# Tuning a nanobody against a Streptomyces sigma-70 region 4 protein

A glutamate stood out on the helical face of this target, an acidic side chain right beside a nonpolar patch of alanine and valine. The target was an RNA polymerase sigma-70 region 4 domain-containing protein from Streptomyces, and the binder was a nanobody. All structures and binding effects described here were computed, not measured.

Target sequence: MATQDDVKKIRKDYDEALAGAEVARAKALAQAADQMPQKDIIEATGYSRETVRRIIIEGRKLLATEG

Starting nanobody: QVQLQESGGGLVQAGGSLRLSCAASGRTASLVIMGWFRQAPGKEREFVAAISWLSGRTYDADSVKGRFAISRDNAKNTVYLQMNSLKPEDTAVYYCAAKKPATRFYSAEGYDYWGQGTQVTVSS

This is the structural model for those sequences.
């Protein structure tokens, strides 16, 4: 039988999965930016120019610390 | 190597407010999540709040929701915990923590770096 704790865990698992997906997206878009102009990334994703710029910067930071 | 230093703890009466600070130094570019945990005598270290450097999204424990707010000053590599409407139950050592991967940030086991802690004491 489901409990309140079970439901709280669903929310926490979702929060953590989203945060992980944001890291993966940042790295992947940064890698894509090495191979195509940011204009093409903006068009393909539908994200705003500022969103793409910010994500690529953060992804590059993350990749540099992995090397 | 990341170093974390907490400040802002102290003694405060119930209903009062405090603001904790945690300054990060060293190889901070890899950090994704920073957060606060607390530990009362005889209890396990418990999650209080976290903030994502990537999204700016914040996360709060149910026990402090509506009373505490985590925030970040990008220019200073510092996170803050604003604590309002303090209760004697909030008395604890508060620890700043940071991690590289964004996963598993609700539990202490997921954090790579810890500060030394700052005491918060709330008198009735």
């Amino acid at each position: 039988m489901a409990t309140q704790d079970d439901v709280k865990k669903i929310r926490k698992d979702y929060d953590e999965a989203l945060a992980g997906a944001e890291v993966a997206r940042a790295k992947a878009l940064a890698q894509a930016a090495d191979q195509m102009p940011q204009k093409d990334i903006i068009e393909a994703t539908g994200y705003s120019r500022e969103t793409v710029r910010r994500i690529i910067i953060e992804g590059r930071k993350l990749l540099a610390t992995e090397g | 190597q990341v170093q974390l230093q907490e400040s802002g703890g102290g003694l405060v009466q119930a209903g009062g407010s405090l603001r904790l600070s945690c300054a990060a130094s060293g190889r901070t570019a890899s950090l994704v999540i920073m957060g606060w945990f607390r530990q009362a005598p005889g209890k396990e270290r418990e999650f209080v709040a976290a903030i994502s450097w990537l999204s700016g999204r914040t996360y709060d424990a149910d026990s402090v929701k509506g009373r505490f707010a985590i925030s970040r000053d990008n220019a200073k590599n510092t996170v803050y915990l604003q604590m309002n409407s303090l209760k004697p139950e909030d008395t604890a050592v508060y620890y700043c923590a940071a991690k590289k991967p964004a996963t598993r940030f609700y539990s202490a086991e997921g954090y790579d770096y810890w500060g030394q802690g700052t005491q918060v004491t709330v008198s009735s």

Numbering is sequential along each chain and follows no antibody scheme. Each variant was built on the best design so far, the incumbent, and compared with it.

## R104G/Y106F

R104G/Y106F was predicted to diminish binding. In the binder's CDR3, Tyr106 had rested against target Lys12, Asp15 and Glu16, hydrogen bonding to Asp15 and, through the backbone, to Glu16. Binder Arg104 had only grazed Glu16. Phenylalanine lacks the hydroxyl, so losing the Asp15 bond was a plausible cost, but the variant had no reliable pose and the glycine may also have mattered.

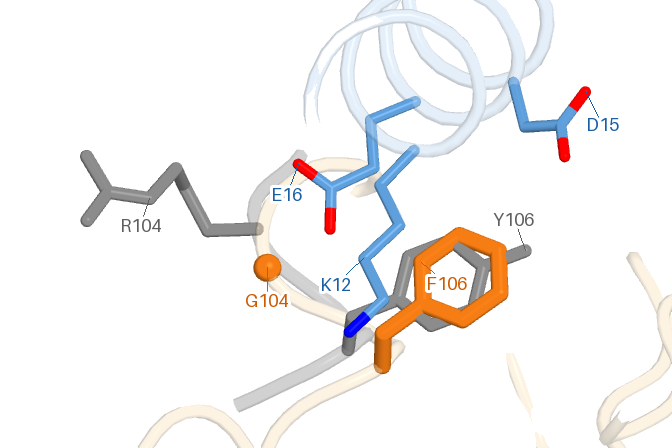
Y106F and R104G beside target Lys12, Asp15 and Glu16, with old side chains gray, new ones orange and target residues blue. Each close-up shows one of several predicted models, with close polar atoms joined by dashes; the discussion ignores those that don't recur across predictions.

## A102T/Y106V

This pair was far inferior by the score. Binder Ala102 had touched target Ala19, where threonine may have been too bulky, while valine at 106 offered neither tyrosine's reach nor its hydroxyl. The complex could not be modelled with confidence, so both explanations remained inferences.

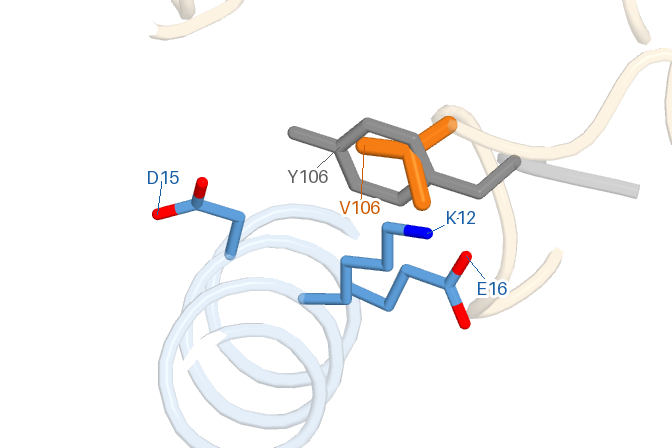
Y106V with target Lys12, Asp15 and Glu16.

## L54R/F105Q

Predicted binding diminished with L54R/F105Q. In CDR2, binder Leu54 had nestled among target Val23, Glu58 and Leu62, and in CDR3, Phe105 had covered target Asp15, Glu16 and Ala19. Both changes put polar groups in place of nonpolar packing surfaces, which perhaps explained why no dependable pose emerged.

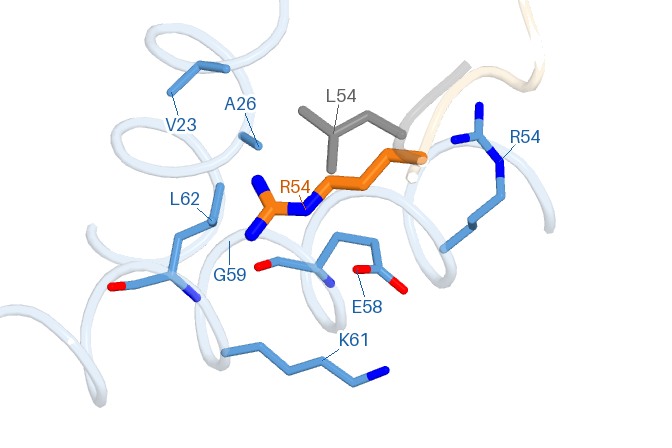
L54R, laid onto the earlier design's pose, near target Val23, Glu58 and Leu62.

## L54Y/Y106D

L54Y/Y106D was predicted to diminish binding sharply. Aspartate at binder position 106 would have brought negative charge toward target Asp15 and Glu16, and tyrosine may have crowded the space that suited binder Leu54. The binder's placement was too uncertain to check either idea.

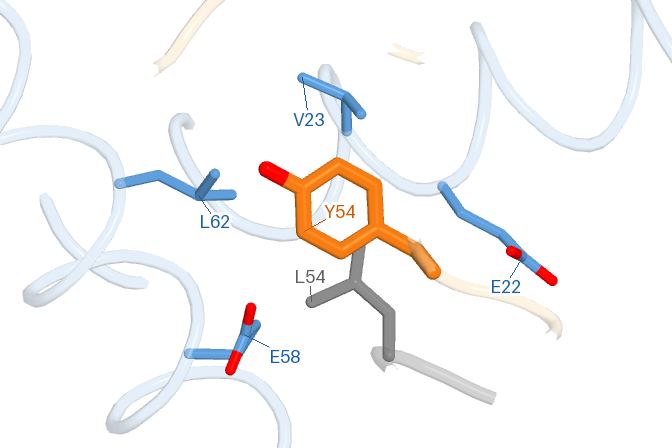
L54Y with target Glu22, Val23, Glu58 and Leu62.

## V32I/T103G

This variant was about level by the score, so the starting design remained the incumbent. In CDR1, Ile32 kept valine's contact with target Val23 and also reached Leu62, while Gly103 in CDR3 lost a faint touch on target Gly20. Binder Leu54 traded target Leu62 for Glu22, binder Arg104 settled against Glu16, and binder Ala102 left Ala19. The gains and losses apparently cancelled.

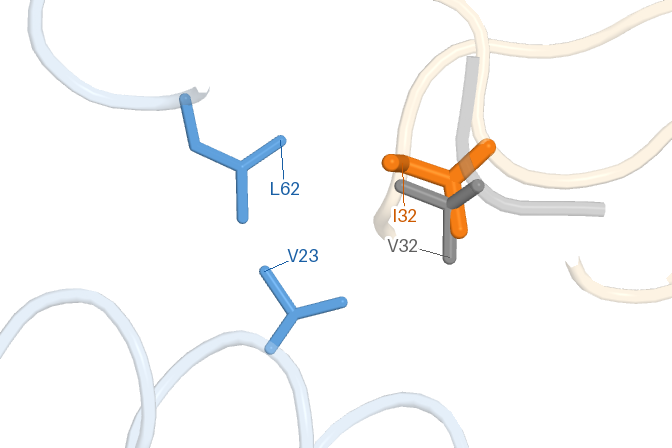
V32I with target Val23 and Leu62.

## R27T/Y59D

By the score, R27T/Y59D was far inferior. Binder Arg27 in CDR1 had made no lasting contact, whereas Tyr59 in CDR2 had leaned on target Asp15. Repulsion between two aspartates was a reasonable suspect, although no trustworthy pose was available to confirm it.

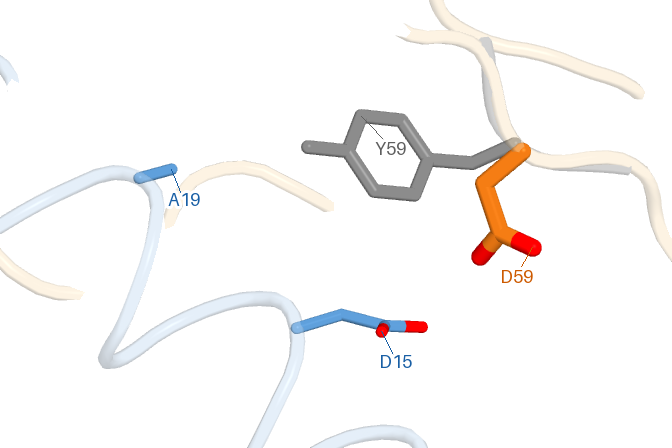
Y59D, laid onto the earlier design's pose, with target Asp15 and Ala19.

## W53R/L54I

W53R/L54I was predicted to boost binding and became the incumbent. Binder Trp53 had lacked a steady partner, but arginine there formed a salt bridge with target Glu58. Binder Ile54 retained the packing on target Val23 and Leu62 and the backbone hydrogen bond to target Arg54, while exchanging Glu58 for Glu22. The new charge pair was an appealing explanation, though the two changes were never separated.

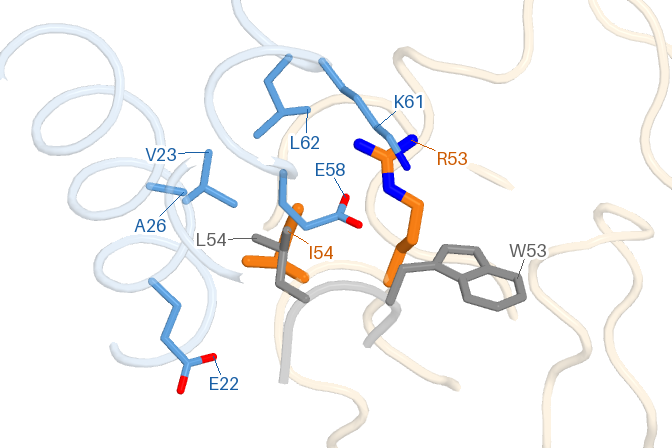
L54I and W53R among target Glu22, Val23, Glu58 and Leu62.

## R57Y/Y106W

Computed binding diminished greatly with R57Y/Y106W. In the incumbent's CDR2, Arg57 lay against target Leu18 and formed a salt bridge with Glu22, which neutral tyrosine could not reproduce. Tryptophan at binder position 106 remained aromatic but was larger and had no hydroxyl for target Asp15. Either change could have explained the lack of a settled pose.

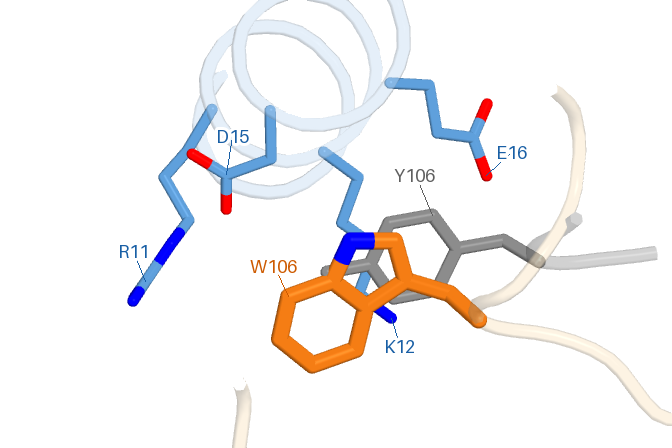
Y106W with target Arg11, Lys12, Asp15 and Glu16.

## S30Q/S55H/Y106E

The triple change was far inferior by the score. Binder Ser30 had touched target Thr65, and binder Ser55 had hydrogen bonded to Glu22. Both gave way to larger residues, while glutamate replaced the tyrosine facing target Asp15 and Glu16. Lost ring packing and charge repulsion seemed likely, but the new contacts could not be assigned.

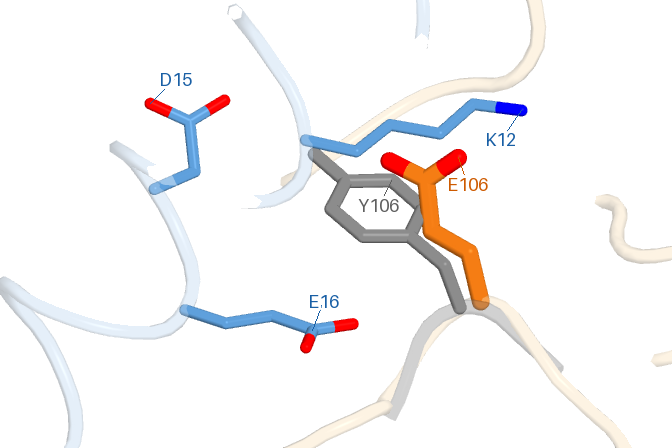
Y106E with target Lys12, Asp15 and Glu16.

## R57E/Y59L/F105G

These changes were predicted to diminish binding severely. Binder Glu57 reversed the charge that had paired with target Glu22, and the other two changes removed the rings lying over target Asp15. With several contacts disturbed and no credible pose, the blame could not be divided.

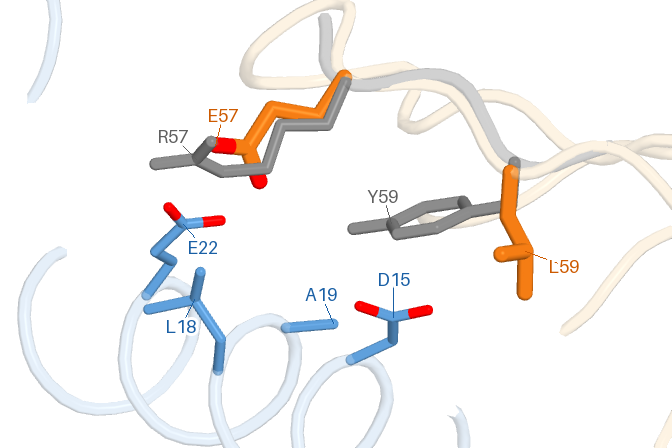
Y59L and R57E, laid onto the earlier design's pose, with target Asp15, Leu18, Ala19 and Glu22.

## K99I/R104K

K99I/R104K was superior by the score, and both CDR3 changes were carried forward. Binder position 99 had no stable target contact before or after, and Lys104 brushed target Glu16 much as arginine had. The contacts did not explain this gain.

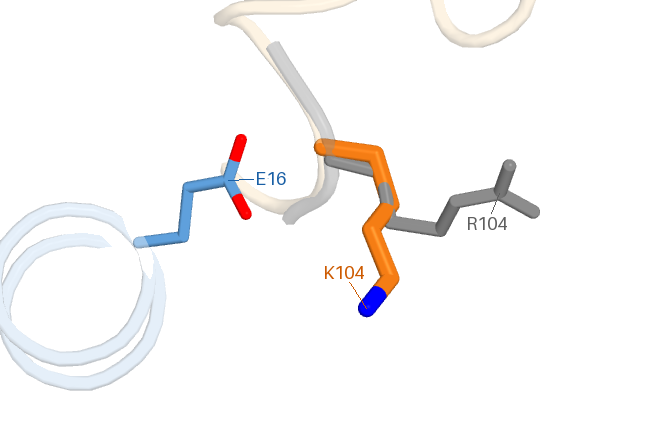
R104K beside target Glu16.

## S55D/T103S

S55D/T103S was predicted to diminish binding substantially. Binder Ser55 had hydrogen bonded to target Glu22, and aspartate replaced that bond with a close approach between like charges. Binder position 103 made no steady contact in either form, so uncompensated repulsion was the likelier cause.

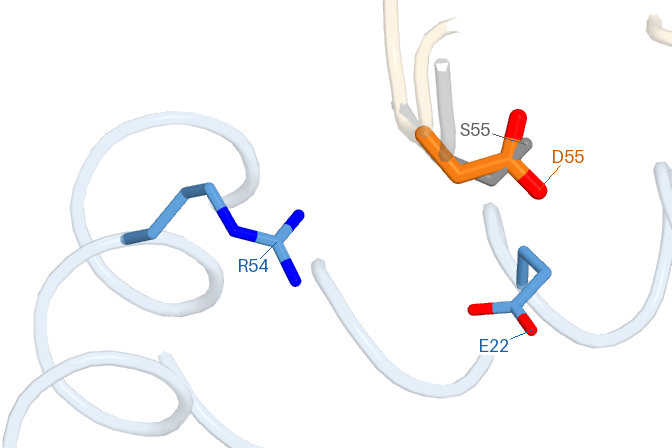
S55D with target Glu22 and Arg54.

## S52T/S55D/T103S

S52T/S55D/T103S was predicted to boost binding and took over as the incumbent. Binder Ser52 had made no steady contact, but Thr52 both hydrogen bonded to target Glu22 and packed against it. Binder Asp55 still sat near that like charge, yet now added packing and a backbone hydrogen bond with it, plus a salt bridge to target Arg25. Binder Ser103 skimmed target Glu16 and Gly20. Target Leu62 passed from binder Ile54 to Val32, and binder Arg57 left Leu18.

Only S52T distinguished this variant from the previous one, so threonine made the difference in this background. Its extra methyl group may have helped seat the loop so that the aspartate could reach a positive partner.

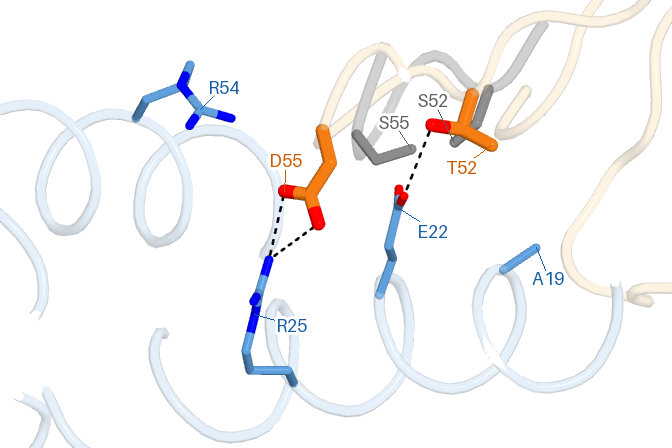
S55D and S52T with target Ala19, Glu22, Arg25 and Arg54.

## I54V/D55W/F105Y

This combination was far inferior by the score. Tryptophan could not preserve binder Asp55's salt bridge to target Arg25, valine shortened the side chain resting on target Glu58, and tyrosine added a hydroxyl to the ring over target Asp15, Glu16 and Ala19. No convincing pose emerged to show which mattered most.

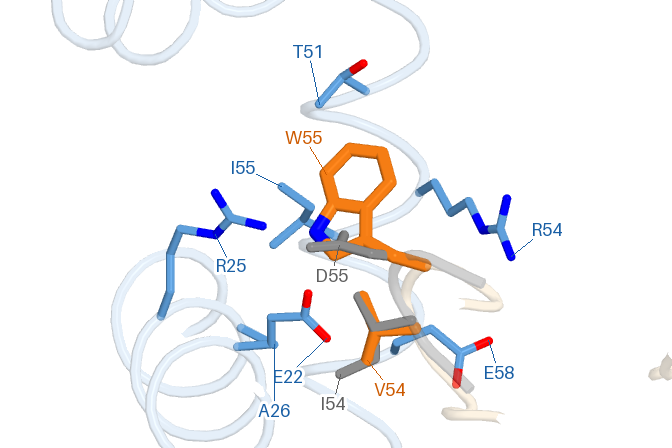
D55W and I54V near target Glu22, Arg25, Arg54 and Glu58.

## A29G/S103F

Modelled binding diminished with A29G/S103F. Binder Phe103 spread over target Ala19, Gly20 and Val23, where serine had hardly touched the surface. Binder Ile54 regained Val23, but binder Val32 lost Leu62. In CDR1, Gly29 kept alanine's glancing contacts with target Lys61, Leu62 and Thr65. The added packing did not pay off, possibly because the ring shifted its neighbours or the glycine loosened CDR1.

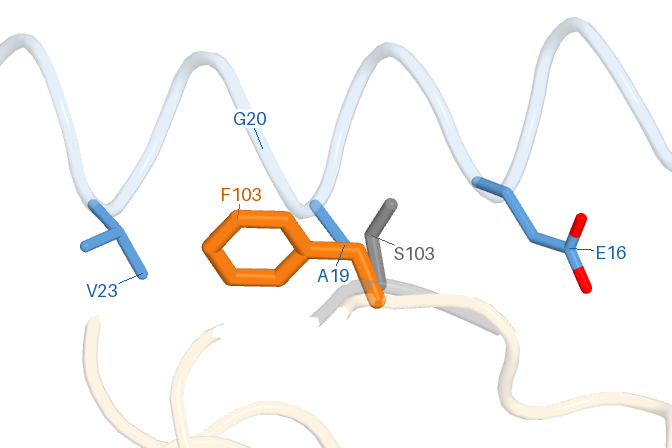
S103F with target Glu16, Ala19, Gly20 and Val23.

## A102G/D112N

A102G/D112N was superior by the score and was kept. Neither CDR3 position held a steady target contact in the incumbent or the variant. However, binder Ser103 gained a hydrogen bond to the backbone of target Glu16 and packing on Ala19, while binder Ile54 reached Ala26. The benefit therefore looked indirect, perhaps arising from an altered loop shape.

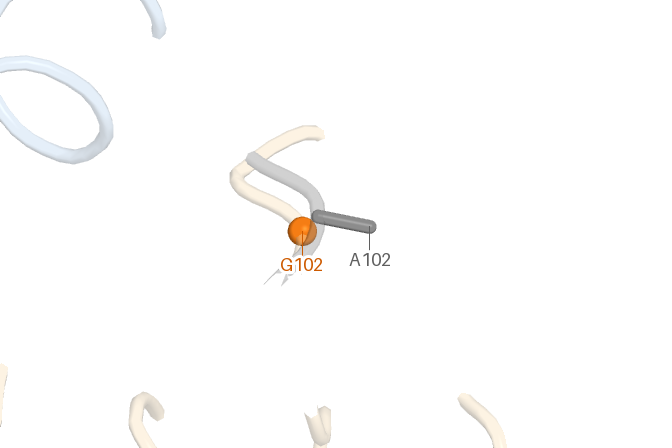
A102G, with no target residue close enough to be drawn.

## The resulting design

The best design overall carried S52T/W53R/L54I/S55D/K99I/A102G/T103S/R104K/D112N and was far superior to the start by the score.

Final nanobody: QVQLQESGGGLVQAGGSLRLSCAASGRTASLVIMGWFRQAPGKEREFVAAITRIDGRTYDADSVKGRFAISRDNAKNTVYLQMNSLKPEDTAVYYCAAIKPGSKFYSAEGYNYWGQGTQVTVSS

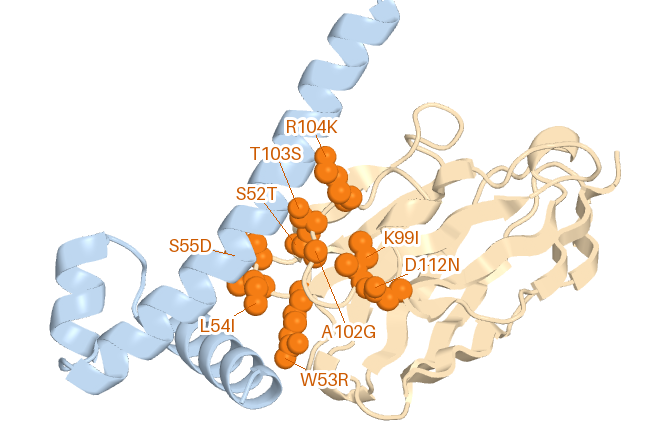
The whole final complex, with the target pale blue, the binder pale orange and side chains that differ from the start as orange spheres.

## What this target wanted from a binder

The predictions favored aromatic cover around target Asp15 and Glu16, supplied by binder Tyr59, Phe105 and Tyr106. Every variant that replaced one of these lost ground, even with another aromatic, although each also carried other changes. Nearby, a small Ser103 fitted against the helix, and Lys104 ended in a salt bridge with target Glu16.

In CDR2, the predictions favored matched charges and hydrogen bonds: binder Arg53 for target Glu58, Arg57 and Thr52 for target Glu22, and Asp55 for target Arg25. Medium-sized aliphatic residues suited the nonpolar patch, with binder Val32 on target Val23 and Leu62, and binder Ile54 on Ala26.

The changes to avoid, as far as these combined variants could show, were acidic residues at binder positions 57, 59 or 106, bulkier residues at 54, 55 or 103, and Asp55 without Thr52 alongside it.